# Substitutions in a minibinder for Nef1

The target was the nucleotide excision repair endonuclease Nef1 from Microsporidia.

Target sequence: MIKVSPVQKGNALLEYLSNASWHYDNAITPDYEVNNSVGILFLSLRFHVCKPEYIQKRVRAMRPYKVRILLVHVDIPNYGQIVRELFDSVPLTMVLGFSIEECSRYVRGFEIAGGRSVDAIRRGQNDSEGFLQRIPKINKTDVQQIAGECRTLLEFISKTPAEMEDIPGIGKLKAEEISRFLDMRFE

Starting binder: MDGERRFVNLAANGQLLLEEIDQMSDEQQDLAYRRMRNLLRFMAETYPELRPAFEQAEEALEEARRRR

In silico complex, binder last:
């Protein structure tokens, strides 16, 4: 079940939701609410350039949801710096759609997946412990160093063990453990 | 958490992953496809509520790899 804020009237995204059960609801605080558990704020980058303070106001007004998504429509060129600034300043999980159709697929995807039994799993996965710390031998300090030295995840995982050693606090043994982990599940 | 959040956001976006991979050497591309596919599956297990985004990113990567 998808609830839509009336503010979204006229967004072409809705045309792509024709295969989904949705209705307007003027009481929800985000732009889309999926299965009572996912709150989605929609942001066009073209709009963001004109109104840069808007999204922070919307985030502050949004009720707490178990999953909070910033769905960004990338509708301008040279978006890299703006997207990076959003990654750093908006405390939501960001998903980029490079077309309105792609944005609609994310909304539909969250509805389909949200039907699963998630209560026990979500309660065990606290926001204070991220995926990098689940890599063997990686501690919280290591996560901070990796995030400080690498702008992207691909930059990090494409490193050789020798290159990983350039990261402060990552020695030869730890770099080999990380590399082994990153390769272990391939098939 | 702030430092790692960028990585989660980037991993949820197959198009950005593909754009970055396209700039790598052939040897680095092979490594990136394998490791990122593994990591997306690991992240989907770690953040099951975000699984739809990670699955779409994996599909984009696999389609791109097949066309090489």
């Amino acid at each position: 079940m998808i609830k839509v804020s009336p503010v979204q009237k006229g967004n072409a995204l809705l045309e792509y939701l024709s295969n989904a059960s949705w209705h307007y609801d003027n009481a929800i605080t985000p732009d889309y609410e999926v299965n009572n558990s996912v709150g989605i704020l929609f942001l066009s980058l073209r709009f963001h350039v004109c109104k840069p303070e808007y999204i922070q106001k919307r985030v502050r007004a949004m009720r707490p949801y178990k999953v909070r998504i910033l769905l960004v429509h990338v509708d301008i060129p040279n978006y890299g710096q703006i997207v990076r600034e959003l990654f750093d300043s908006v405390p939501l999980t960001m998903v980029l759609g490079f077309s309105i159709e792609e944005c609609s697929r994310y909304v539909r995807g969250f509805e389909i997946a949200g039907g699963r039994s998630v209560d026990a799993i979500r309660r065990g996965q606290n926001d204070s412990e991220g995926f990098l710390q689940r890599i063997p031998k990686i501690n919280k300090t290591d996560v901070q160093q990796i995030a400080g030295e690498c702008r992207t995840l691909l930059e990090f995982i494409s490193k050789t063990p020798a290159e990983m050693e350039d990261i402060p606090g990552i020695g030869k043994l730890k770099a080999e453990e990380i590399s082994r982990f990153l390769d272990m599940r391939f098939e | 958490m702030d430092g790692e959040r960028r990585f989660v956001n980037l991993a949820a976006n197959g198009q950005l992953l593909l754009e970055e991979i396209d700039q790598m050497s052939d040897e680095q591309q092979d490594l990136a496809y394998r490791r990122m596919r593994n990591l997306l599956r690991f992240m989907a297990e770690t953040y099951p509520e975000l699984r739809p985004a990670f699955e779409q990113a994996e599909e984009a990567l696999e389609e791109a790899r097949r066309r090489r």

All structures and outcomes were computed rather than measured, with each substitution's effect inferred from a predicted interface.

## F7Q+N38Q

The first mutant, F7Q+N38Q, was predicted to bind far more weakly than the starting design, our initial reference. The binder's Phe7 had rested in a hydrophobic patch including the target's Phe131, Leu132 and Leu153, while Asn38 had hydrogen-bonded to the backbone of target Phe186. The mutant could not be placed reliably. Polar glutamine probably suited that patch poorly, though either substitution could have been responsible.

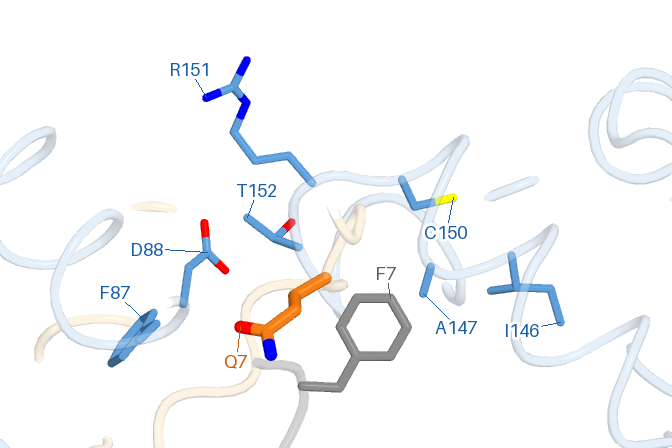
F7Q overlaid on the earlier pose near target Ile146, Ala147 and Thr152, with the old side chain gray, the new one orange and target residues blue. Dashes in these pictures mark polar contacts in a single prediction; the discussion ignores those that don't recur across predictions.

## N9S

With N9S, predicted binding was stronger. In the binder's first helix, Asn9 had lain against target Phe87 and Thr93. Serine stayed beside Phe87 and added a hydrogen bond to the backbone of target Met94, suggesting that its short side chain fitted better against this strand. This mutant became the reference.

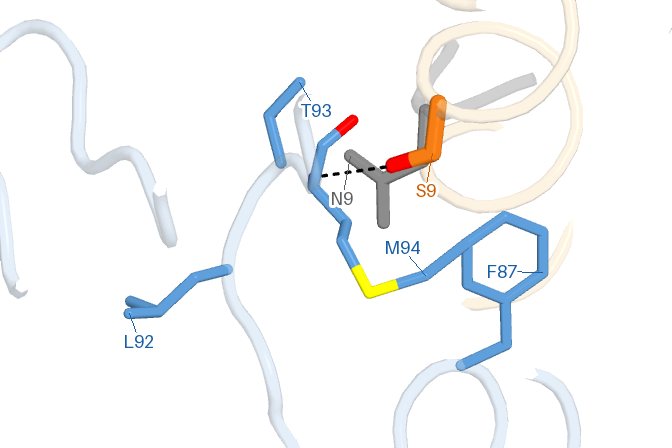
N9S beside target Phe87, Thr93 and Met94.

## F7L

F7L was predicted to diminish binding and was set aside. Leucine kept contact with the target's Ala147, Thr152 and Leu153, but no longer reached Phe131, Leu132, Cys150 or Phe156. In this setting, the smaller hydrophobic side chain apparently covered too little of the patch.

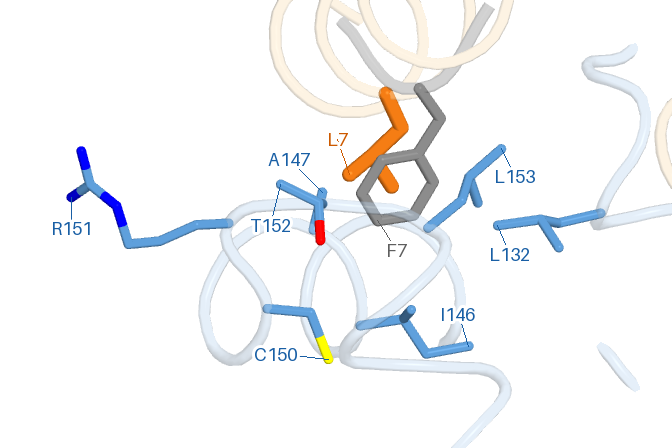
F7L among target Leu132, Ala147, Thr152 and Leu153.

## N13W

Predicted binding was much weaker with N13W, so the reference stood. From the loop after the binder's first helix, Asn13 had hydrogen-bonded to the backbone of target Met94 and Leu96. No dependable pose emerged, but a bulky indole presumably could not replace an amide that both donates and accepts hydrogen bonds.

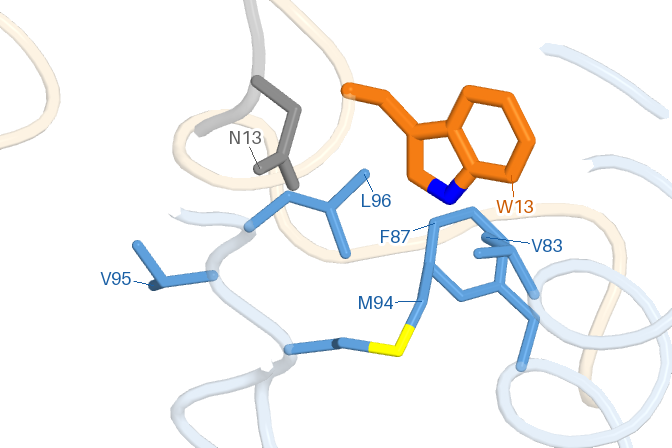
N13W overlaid on the earlier pose beside target Met94, Val95 and Leu96.

## L10S

The L10S mutant was predicted to bind far more weakly and was dropped. Leu10, in the binder's first helix, had bridged target Phe87 and Thr152, whereas serine touched only Phe87. The binder's Glu4 and Phe7 also lost their packing against target Phe131, so the helix may have sat less snugly.

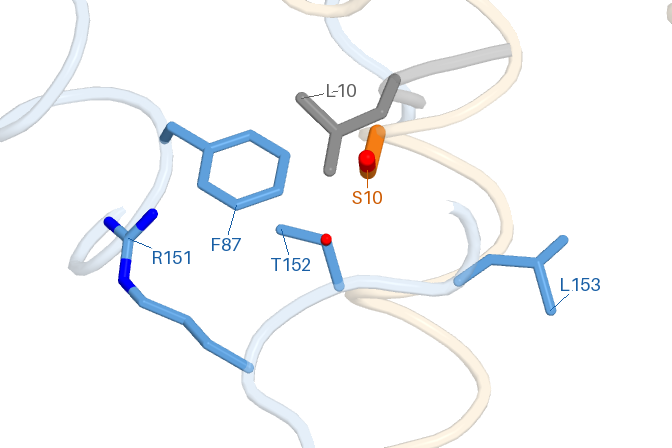
L10S near target Phe87, Thr152 and Leu153.

## M36V+T46I+R51Y

Together, M36V+T46I+R51Y were predicted to diminish binding sharply, and none was kept. In the binder's third helix, Met36 had nestled against target Leu153, Leu154 and Ile157, a surface that valine only grazed. Ile46 lost the threonine's contacts with target Phe131 and Arg134. Tyr51 removed a positive charge near target Arg116 but found no steady partner. The whole binder also shifted, making blame hard to assign.

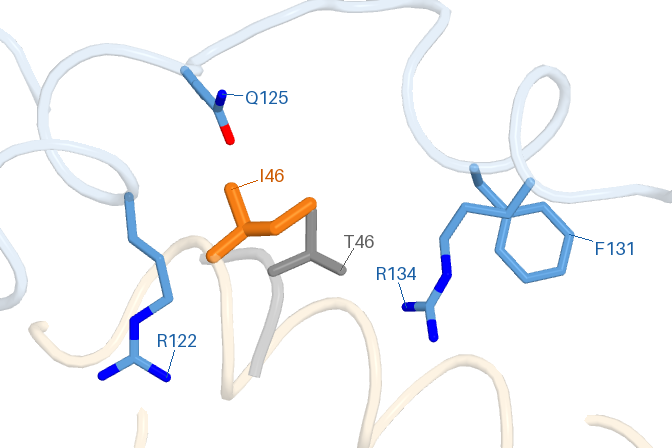
T46I with target Gln125, Phe131 and Arg134.

## I21E+E45A

I21E+E45A made predicted binding much weaker, leaving the reference unchanged. The binder's Ile21 had touched target Leu154, and its Glu45 had touched target Phe186. A carboxylate beside leucine was plausibly costly, but the paired substitutions and an uncertain pose left the cause open.

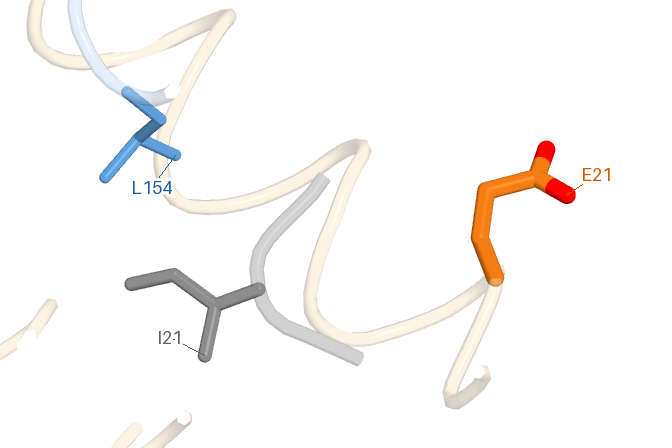
I21E overlaid on the earlier pose next to target Leu154.

## I21W

I21W was predicted to bind far more weakly and was discarded. Unlike isoleucine, tryptophan made no lasting contact with target Leu154, and the binder's Phe7 and Glu20 lost their packing against target Thr152. This position in the second helix seemed to depend on shape as well as hydrophobicity.

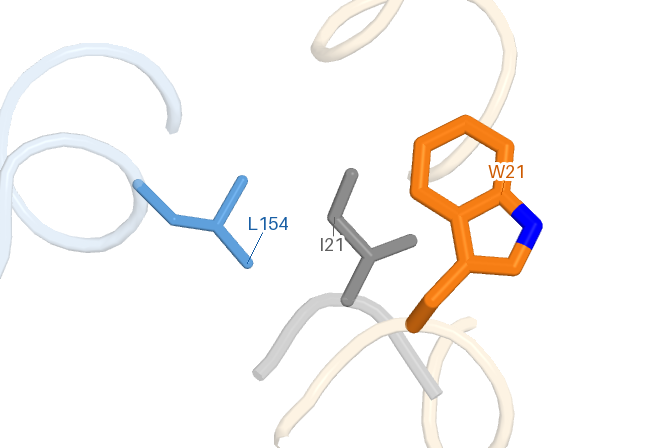
I21W with target Leu154.

## N13F+A53I

For N13F+A53I, predicted binding was far weaker, and the reference stayed. The binder's Phe13 lay against target Val83, Met94 and Leu96, while Ile53 reached target Val95 and Phe110 from a position where alanine had made only glancing contact. However, Asn13's hydrogen bonds to the target backbone were gone. Taken with N13W, this suggested that extra hydrophobic surface could not make up for them.

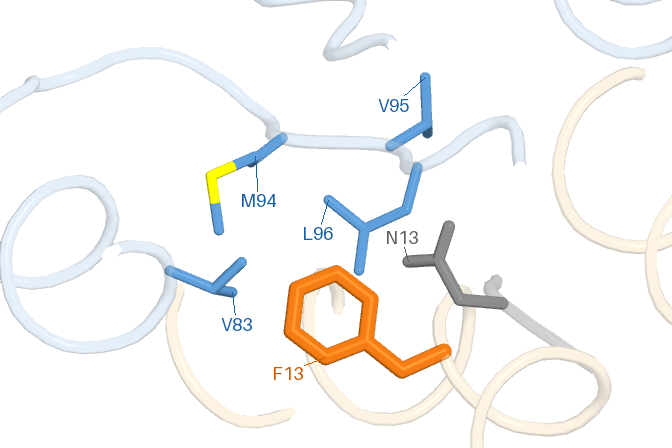
N13F beside target Val83, Met94 and Leu96.

## F7M

F7M was predicted to diminish binding and was not retained. Like leucine, methionine met target Ala147, Thr152 and Leu153 while giving up the ring's contacts with Phe131, Leu132, Cys150 and Phe156. Its flexible chain apparently did not replace the ring's breadth here.

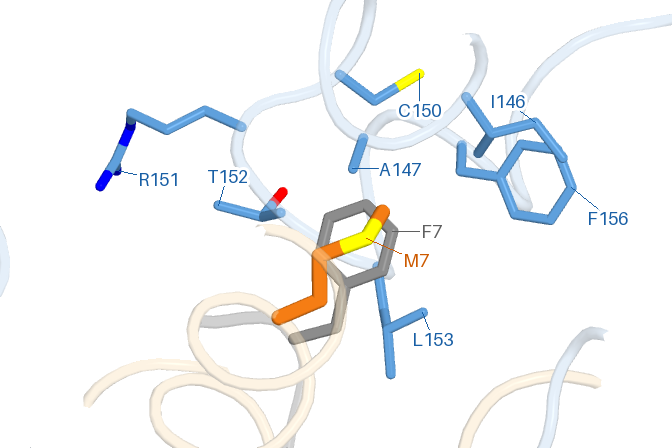
F7M among target Ala147, Leu153 and Phe156.

## R5Y+E20Q

The R5Y+E20Q mutant was predicted to bind much more weakly and went no further. The binder's Arg5 had lain along target Pro91 and Leu92, and its Glu20 had hydrogen-bonded to target Thr152. Neutral glutamine may have been a poorer acceptor, but without a reliable pose the contacts could not settle this.

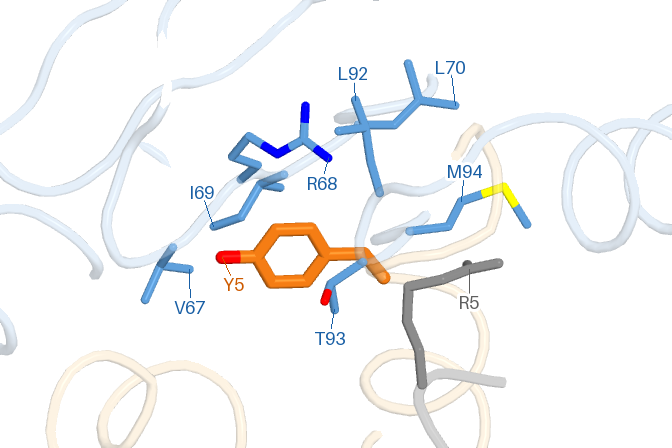
R5Y overlaid on the earlier pose near target Leu92, Thr93 and Met94.

## R41Y+P48N+E49T

Predicted binding was far weaker for R41Y+P48N+E49T, so the reference held. The binder's Arg41 had touched target Phe186, its Pro48 had touched target Ser117, and its Glu49 had formed a salt bridge with target Lys66. The mutant's placement was uncertain. Losing the charge pair or the proline's rigidity could have unsettled the binder's loop, though neither was tested alone.

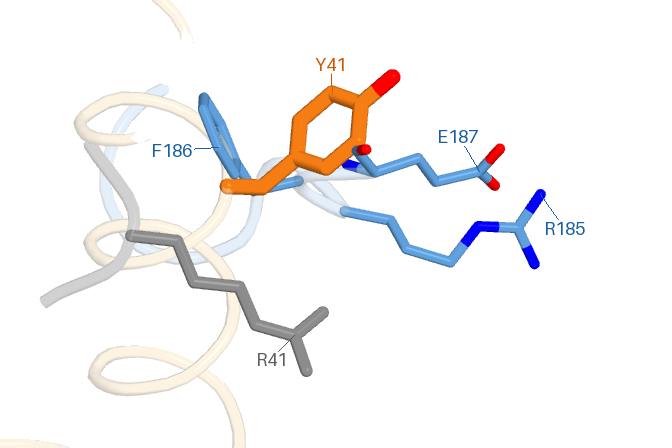
R41Y overlaid on the earlier pose near target Arg185, Phe186 and Glu187.

## F42V+T46V

F42V+T46V was predicted to boost binding. In the binder's third helix, Val42 kept contact with target Phe181 and Phe186 but gave up Phe131 and Arg134. A turn away, Val46 lost the threonine's hydrogen bond to Arg134 and settled against target Gly130, Phe131 and Arg134. The compact valines may have shared this surface better, although their separate contributions were unknown. Both joined N9S in the reference.

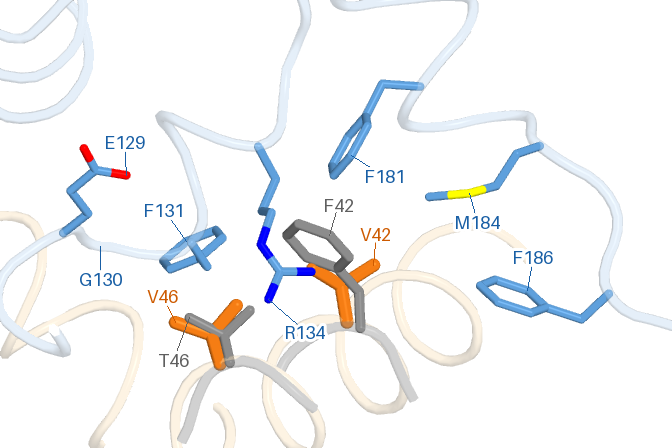
F42V+T46V with target Phe131, Arg134, Phe181 and Phe186.

## F7L+L10S+P52V

The F7L+L10S+P52V mutant was predicted to bind more tightly and became the reference. The binder's Leu7 lost the ring's reach to target Phe131, Leu132 and Phe156 but touched Ala147, Cys150, Thr152 and Leu153. Where binder Leu10 had by now met only target Phe87, serine also reached Thr152 and hydrogen-bonded to the backbone of Leu153. In the fourth helix, Val52 kept the proline's contacts with target Tyr106, Gly109 and Phe110, losing Ala113.

Recall that F7L and L10S had each weakened predicted binding alone, and that serine had then lacked this hydrogen bond. Perhaps the smaller Leu7 let Ser10 approach the target backbone. Yet P52V and the inherited valines were also present, so no single substitution could take the credit.

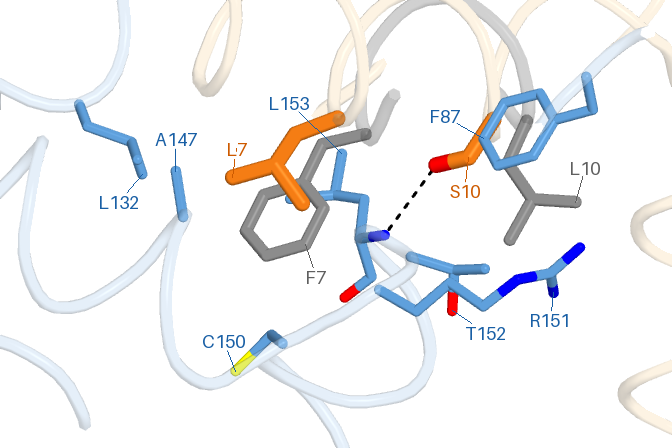
F7L+L10S among target Phe87, Ala147, Thr152 and Leu153.

## V52M

With V52M, predicted binding was weaker, and valine stayed. Methionine kept target Tyr106 and reached Arg105, but left Gly109 and Phe110. The binder's Glu49 also lost its salt bridge to target Lys66. A compact side chain probably sat better against this target helix.

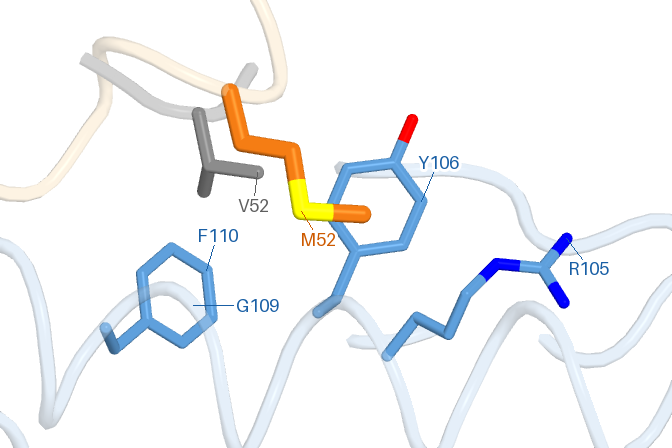
V52M beside target Arg105, Tyr106, Gly109 and Phe110.

## R5A+Q56L

R5A+Q56L was predicted to diminish binding and was not adopted. The binder's Ala5 lost the arginine's packing against target Pro91 and Leu92, along with its hydrogen bond to the Leu92 backbone. Binder Leu56 still touched target Tyr106 but could not hydrogen-bond to it as glutamine had. Either loss may have mattered.

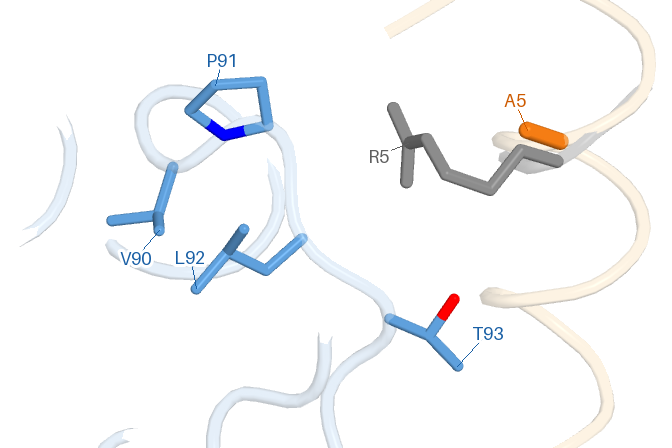
R5A near target Pro91 and Leu92.

## N13V+R37Y+E49N

The N13V+R37Y+E49N mutant was predicted to bind far more weakly, and the reference remained. No trustworthy pose was found. On the binder, valine lacked the amide with which Asn13 had bonded to the target strand, and asparagine lacked the charge that had paired Glu49 with target Lys66. These seemed likelier causes than replacing binder Arg37, which had only brushed target Phe186.

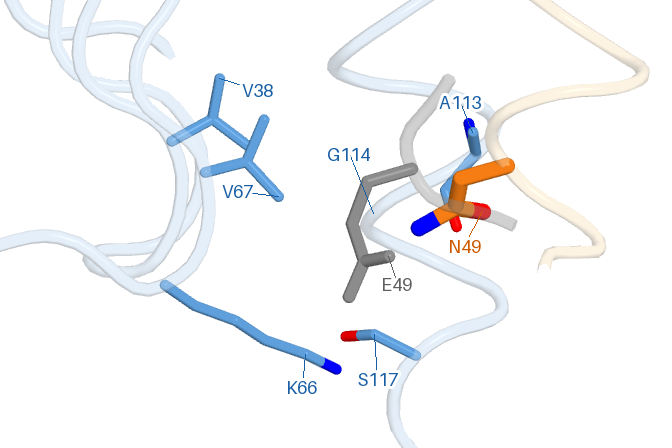
E49N overlaid on the earlier pose near target Val38, Lys66 and Val67.

## F7L+N9S+L10S+F42V+T46V+P52V

The best design carried these substitutions and was predicted to bind far more tightly than the starting binder.

Final binder: MDGERRLVSSAANGQLLLEEIDQMSDEQQDLAYRRMRNLLRVMAEVYPELRVAFEQAEEALEEARRRR

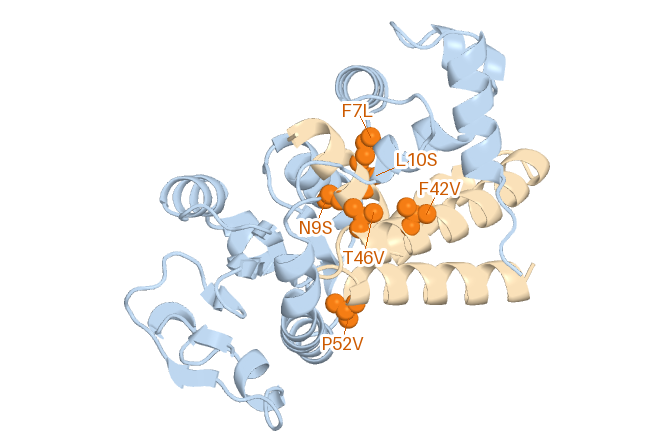
The final complex, with the target pale blue, the binder pale orange and side chains that differ from the start as orange spheres.

So what did Nef1 want from a binder? The predictions favored small polar side chains that reached its backbone: binder Ser9 and Asn13 at the strand holding target Met94 and Leu96, and, in the final setting, binder Ser10 at target Leu153.

They also favored well-fitted hydrophobic side chains at binder positions 7, 21 and 36, around target Leu153 and Leu154, with compact valines at 42, 46 and 52. Position 7 depended on context: phenylalanine beat single replacements, and leucine succeeded only alongside Ser10 and Val52. Keeping the binder's Arg5, Glu20, Glu49 and Gln56 for their polar contacts was favored too, though that evidence came only from combined substitutions.

On the binder, the predictions argued against aromatic rings at 13, tryptophan at 21, methionine at 52 and L10S on its own, and less conclusively against glutamine at 7, a charge at 21 or a neutral residue at 49.